# Tuning a minibinder against a Peribacillus DUF1878 protein

The target is a DUF1878 family protein from Peribacillus.

Target sequence: MKDSNLEKLYEKVETLQFHQQLMLMMLGDVKDQLYVLIIKKNLSKQEAEELLELCENVSKEYKKQKAEGFLNFNPLLQELNNKMNSKITIKELVEACRKQGVYTEVMNEFHSKFV

Starting binder: MSEREIIKELLKGSIDRAIKIMKKAKAPELRELAGLTMLDFFMEVEVDILKEVIGKYSEENKEVIKEILEQGKIAFPDDEEAQELADELIKFLS

Folding the sequences together gives this model.
Amino acid sequence: MKDSNLEKLYEKVETLQFHQQLMLMMLGDVKDQLYVLIIKKNLSKQEAEELLELCENVSKEYKKQKAEGFLNFNPLLQELNNKMNSKITIKELVEACRKQGVYTEVMNEFHSKFV
Amino acid sequence: MSEREIIKELLKGSIDRAIKIMKKAKAPELRELAGLTMLDFFMEVEVDILKEVIGKYSEENKEVIKEILEQGKIAFPDDEEAQELADELIKFLS
């Protein structure tokens, strides 16, 4: 194996170790469906951290806009869709967050748009 | 340390963690994830290296590795290369 192939192997091991840590957190009942999505879509630790930061920011903006009296959250949903990792669809993210019980206020709002 | 020895150490670490997950997992979904991730990773490693590492496990843990491979086959039903690799490793462990 070439040195560049070994570097690629290290990256894959790092991602695998991250996924195995998530699995060790789910040894009981598997209700952490956002973690399941991260593993199934093969997101690296950095990709997962960026996704979670995006969700956090969108959640905070939703709460601010709702408190300010906004009634239309389609622009916020479009911002999330435009910025999120291309490995995941917006519907997958919203459903996974709702099932895991994270960012539920904004994700429940967004879920109403997919019916 | 040679590249081959580095790969064996990384492989052993990953397999040890997968065995721990398989032994402690209560939910079928978690066992499926362990199989999916391990077979996908095994596809990146030459089969002779895989056999050298997995062949050194206890008989109990070899049975767990076979379970991991069976779960991986379920995760990749249309990937002929994954199926053939898993079947070859299961046969080697049997």

Every structure and outcome here comes from computational prediction, with no assay behind it.

## The helical face and the connecting loop

The first mutant is E3D+E29M, with the starting binder as the template, meaning the best design so far. Binder Glu3 grazes target Met1, Lys2 and Leu6, while Glu29 rests on target Val30. Edited this way, the binder is predicted to bind less strongly. Both new side chains make only glancing contacts, and binder Ile6 loses target Tyr10. Looser packing at both sites may be responsible.

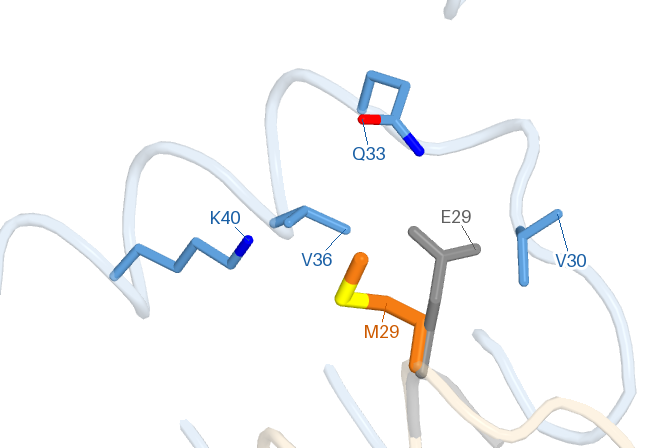
E29M near target Val30, Gln33, Val36 and Lys40, with the old side chain gray, the new one orange and target residues blue. In every panel, a dashed line is a polar contact in that particular model; the text goes by what most predictions agree on, which may be fewer bonds.

Next comes L30Y+F41W. Binder Leu30 sits against target Met23, Met26 and Leu27, and Phe41 against target Leu9, Val13 and Leu16. This mutant underperforms the template in modelled binding. Trp41 keeps the same partners, but Tyr30 leaves Met23 and Leu27 and hydrogen bonds to the target backbone at Asp29 and Val30. Those bonds and new salt bridges elsewhere apparently don't repay the lost hydrophobic packing.

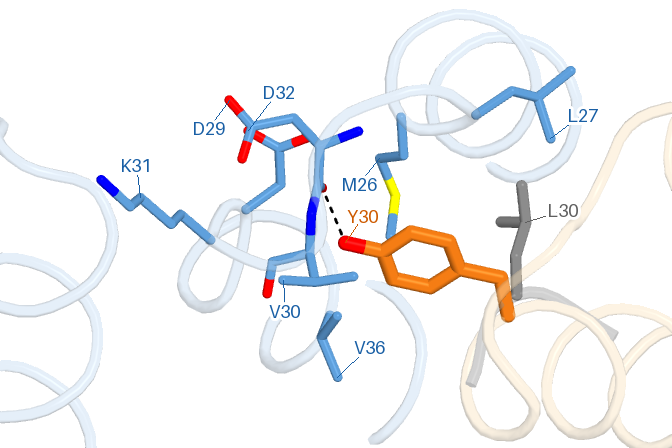
L30Y beside target Met26, Leu27, Asp29, Val30 and Val36.

L10H+A27Q replaces binder Leu10, which lies on target Tyr10 and Val13, and the loop's Ala27, which meets target Val30. The predicted complex appears far less stable than the template's. Gln27 keeps Val30, whereas His10 holds only Val13. A polar ring is probably a poor substitute for leucine on this hydrophobic patch, though either swap could contribute.

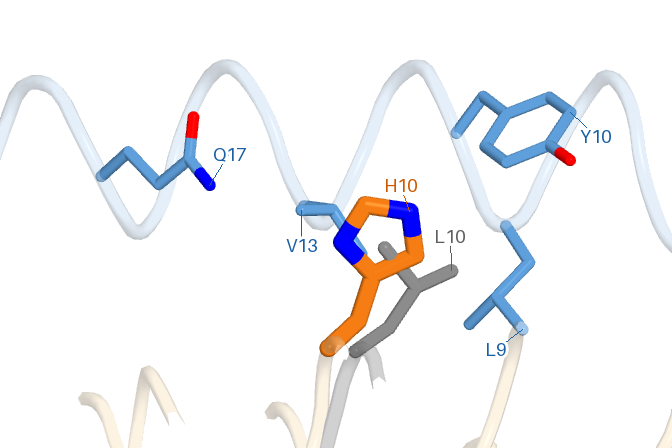
L10H with target Leu9, Tyr10, Val13 and Gln17.

E3R+R17K changes the lightly engaged binder Glu3 along with Arg17, which lies against target Gln17 and Gln20 and hydrogen bonds to the latter. It would seem that predicted affinity stays about where it was, so the template stands. Lys17 retains only the packing against Gln20, while Arg3 gains a hydrogen bond to the backbone of target Ser4. The effects may cancel, or both may be small.

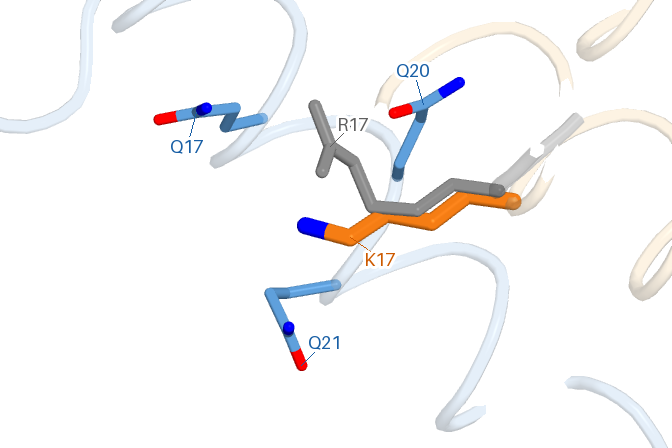
R17K facing target Gln17, Gln20 and Gln21.

In E29S+M38Y, the outgoing binder residues are Glu29, on target Val30, and Met38, on target Leu16. Against the template, this pair likely loses heavily on computed binding. The binder can't be placed reliably, so there are no new contacts to read. One guess is that a rigid tyrosine doesn't fit where flexible methionine does.

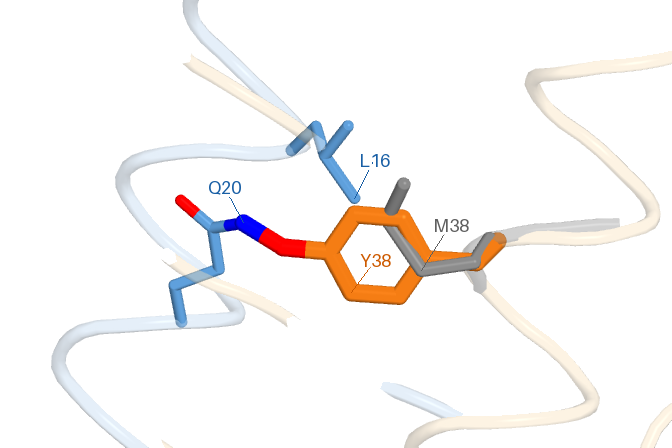
M38Y with target Leu16 and Gln20.

E29A+A34T again removes binder Glu29 from target Val30 and also replaces Ala34, which skims target Met23. The binder with these swaps is expected to underperform the template. Ala29 hardly reaches Val30, Thr34 gains nothing, and binder Leu33 slips off Met23. The shorter residue at 29 or the branched one at 34 could be loosening the second helix's fit.

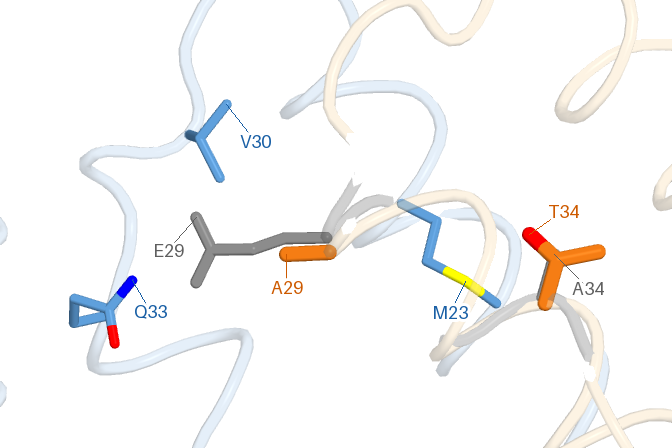
E29A+A34T near target Met23, Val30 and Gln33.

## Around target Lys12 and Met23

With A18V+E44N, the sites are binder Ala18, just brushing target Gln20, and Glu44, against target Lys12. If you make these swaps, the binder is predicted to bind more strongly, and this becomes the template. Both new residues keep the old contacts, and binder Phe41 now reaches Lys12 too. Closer packing along the lysine's hydrocarbon stem may explain the gain, but neither swap is tested alone.

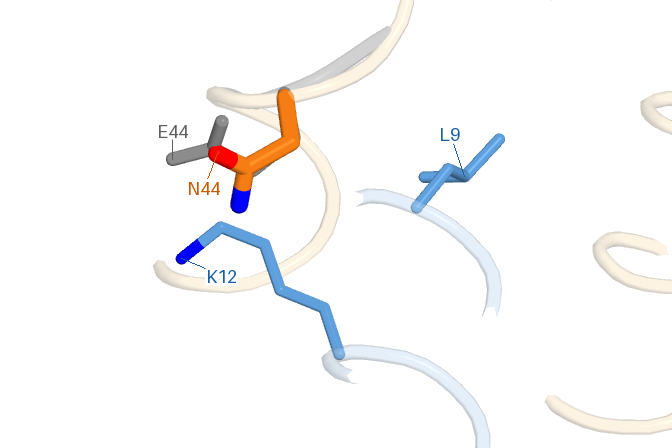
E44N beside target Leu9 and Lys12.

L30I+T37I+N44Q alters three residues on the binder's second helix: Leu30 on target Met23, Met26 and Leu27, Thr37 on Met23, and Asn44 on target Lys12. The result falls far short of the template in modelled binding. Both isoleucines miss Met23, with Ile37 meeting target Leu16 and His19 instead. Gln44 keeps Lys12, but binder Phe41 loses it. Hydrophobicity seems insufficient here without a matching shape.

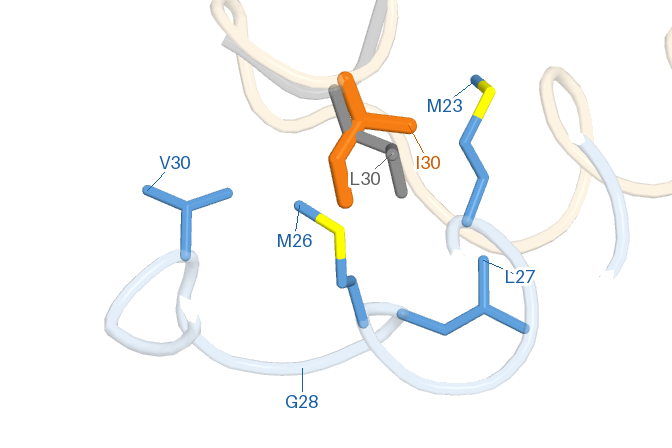
L30I among target Met23, Met26, Leu27, Gly28 and Val30.

E3G+L30M takes binder Glu3, now resting on target Lys2 and Leu6, and Leu30 from its hydrophobic cluster. Carrying these swaps, the modelled complex appears much less stable. Gly3 makes no lasting contact, and Met30 trades target Leu27 for Val30. Glycine may also fray the first helix, where binder Arg17 loses packing further along.

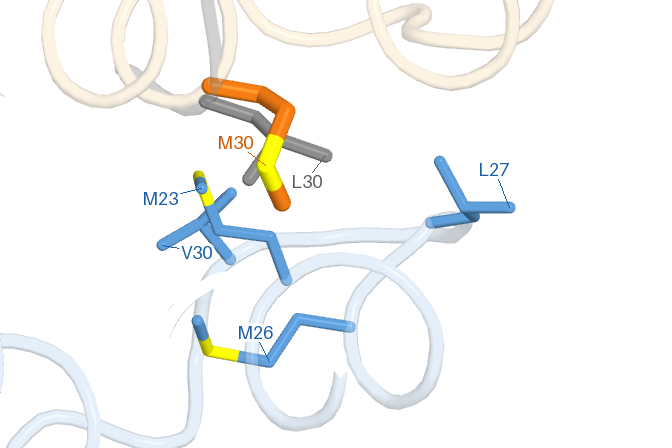
L30M with target Met23, Met26, Leu27 and Val30.

I7D+L33V replaces binder Ile7, on target Leu9, and Leu33, which spans target Met23, Val36, Ile39 and Lys40. This would seem to leave predicted affinity far lower. Asp7 gives up Leu9, Val33 no longer reaches Val36, and binder Leu10 loses target Val13. A charge beside a hydrophobic patch and a shortened side chain plausibly weaken the hold of both helices.

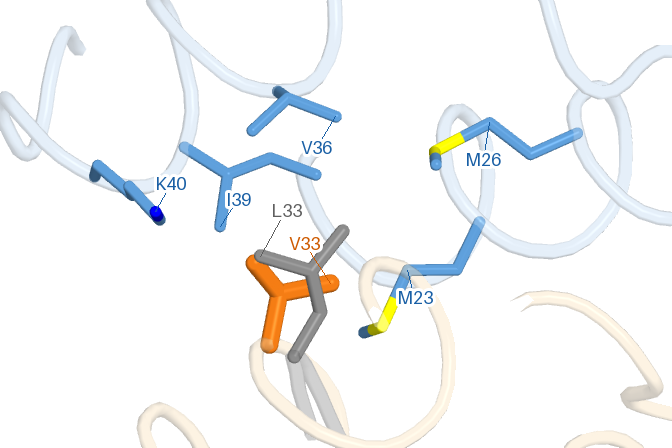
L33V facing target Met23, Val36, Ile39 and Lys40.

## The loop's flanks and the rim

In K24L+E29A+N44S, binder Lys24, Glu29 and Asn44 start against target Leu27, Val30 and Lys12, respectively. Against the template, the trio likely loses by a wide margin on computed binding. Yet all three partners remain, and Ser44 even adds a hydrogen bond to Lys12. The contacts don't explain this result.

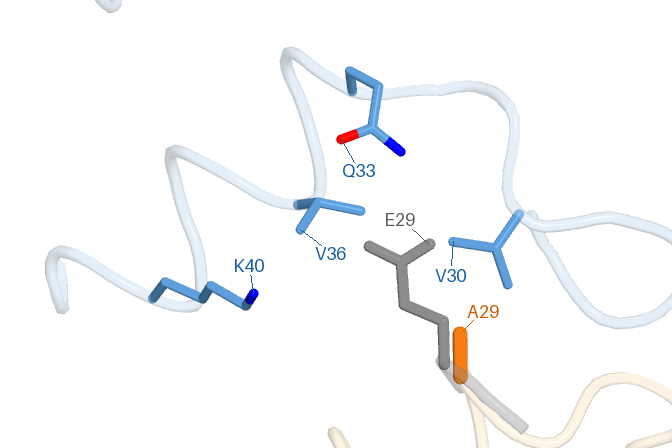
E29A near target Val30, Gln33, Val36 and Lys40.

R17Q+K24I+L33F changes binder Arg17, hydrogen bonded to target Gln20, Lys24 on target Leu27, and Leu33 in the patch around target Val36. The mutant is predicted to bind less well than the template. Ile24 keeps Leu27 and Phe33 adds target Val30, but the new glutamine loses both the hydrogen bond and contact with target Gln17. The earlier lysine at 17 loses the same contacts in a tie, so that alone may not be the cause.

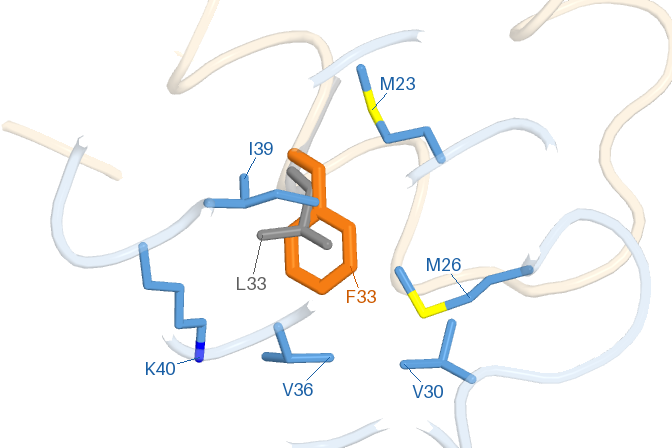
L33F among target Met23, Val30, Val36, Ile39 and Lys40.

V18A+E29I+N44E reverts binder Val18, near target Gln20, and Asn44, on target Lys12, while replacing Glu29 on target Val30. So edited, the binder is expected to bind much less strongly. Ile29 shifts to target Val36, and Glu44 forms a salt bridge with Lys12 as binder Phe41 loses that residue. Undoing the earlier gain probably accounts for part of the drop, and losing Val30 may add to it.

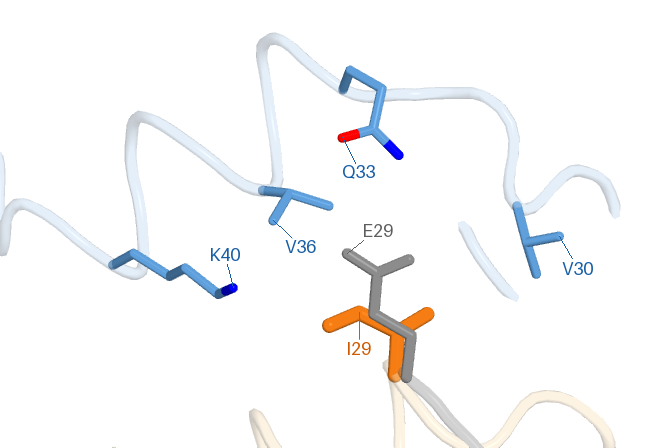
E29I beside target Val30, Gln33, Val36 and Lys40.

R17H+A25F involves binder Arg17, on target Gln17 and Gln20, and the loop's Ala25, which grazes target Leu27. This version trails the template badly in modelled binding. His17 preserves the hydrogen bond to Gln20 but drops Gln17. Phe25 settles on target Leu27 and Gly28, while binder Lys24 and Leu30 lose Leu27 and binder Ile21 loses target Met23. The phenyl ring may be displacing more useful contacts than it adds.

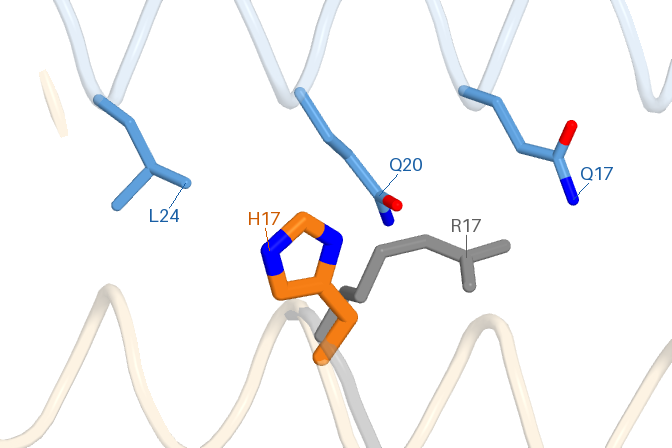
R17H facing target Gln17, Gln20 and Leu24.

## Along the target helix from Leu16 to Leu24

For K20S+K24E+T37S, binder Lys20 only skims target Leu24, Lys24 lies on target Leu27, and Thr37 on target Met23. With these swaps the predicted complex appears more stable, and it becomes the template. Ser20 has no consistent partner, Glu24 keeps Leu27, and Ser37 lightly touches target Leu16, Met23 and Ile39. These contacts offer no clear explanation. Reduced positive charge or extra room at 37 could help, but the effects can't be separated.

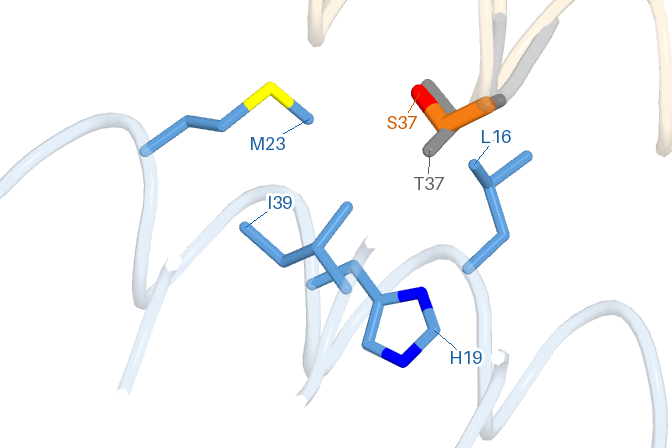
T37S with target Leu16, His19, Met23 and Ile39.

E3M+R17K+L30Y replaces binder Glu3 on target Leu6, Arg17 on target Gln17 and Gln20, and Leu30 on target Met23, Met26 and Leu27. It would seem that computed affinity ends up far lower. No trustworthy arrangement of the complex emerges. Tyr30 is a reasonable suspect, since it also appears in an earlier loss, whereas Lys17 appears in a tie.

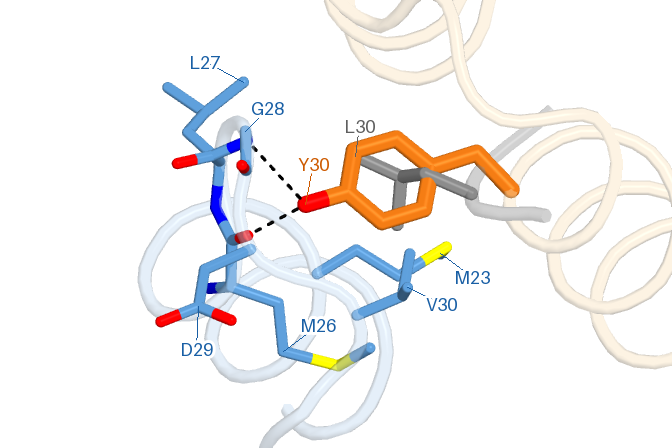
L30Y near target Met23, Met26, Leu27 and Val30.

V18I+S37M enlarges binder Val18, which brushes target Gln20, and Ser37, loosely touching target Leu16, Met23 and Ile39. Against the template, it likely loses a great deal of predicted binding. Ile18 reaches Met23, and Met37 presses on target Leu16, His19, Gln20 and Met23, while binder Lys26 loses target Gly28. As with isoleucine at 37, added bulk may overfill the center.

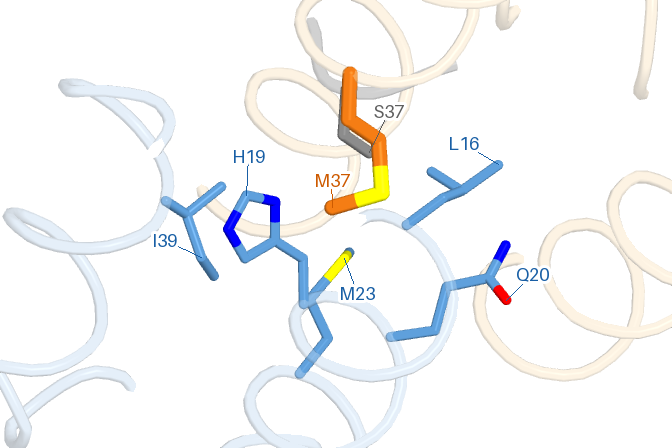
S37M among target Leu16, His19, Gln20, Met23 and Ile39.

## The whole interface

The best design overall carries A18V+K20S+K24E+T37S+E44N. It has a confidently modelled interface and is predicted to bind more strongly than the starting binder.

Final sequence: MSEREIIKELLKGSIDRVISIMKEAKAPELRELAGLSMLDFFMNVEVDILKEVIGKYSEENKEVIKEILEQGKIAFPDDEEAQELADELIKFLS

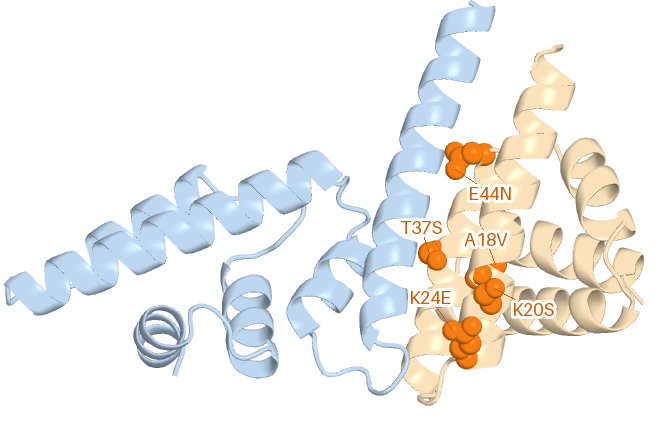
The final complex, with the target pale blue, the binder pale orange and side chains that differ from the start as orange spheres.

The predictions favor two helices that lay well-fitted hydrophobic side chains along the target, although every mutant combines swaps, so single-position preferences are inferences. Binder Ile7, Leu10, Met38 and Phe41 cover target Leu9, Tyr10, Val13 and Leu16. Binder Ile21 and Leu30 cover the region from target Met23 to Leu27, and binder Leu33 meets target Val36, Ile39 and Lys40. At 30, mutants with tyrosine, isoleucine or methionine all fare worse than their leucine templates.

Among the polar binder positions, the favored design keeps Arg17 hydrogen bonded to target Gln20 and Glu29 against target Val30. It has a small serine at 37 together with Ser20 and Glu24, and pairs Val18 with a neutral Asn44 beside target Lys12.

The predictions argue against polar residues at binder positions 7 and 10, bulk at 25 or 37, and replacing Glu29. Above all, they discourage trading existing hydrophobic packing for an extra hydrogen bond or salt bridge.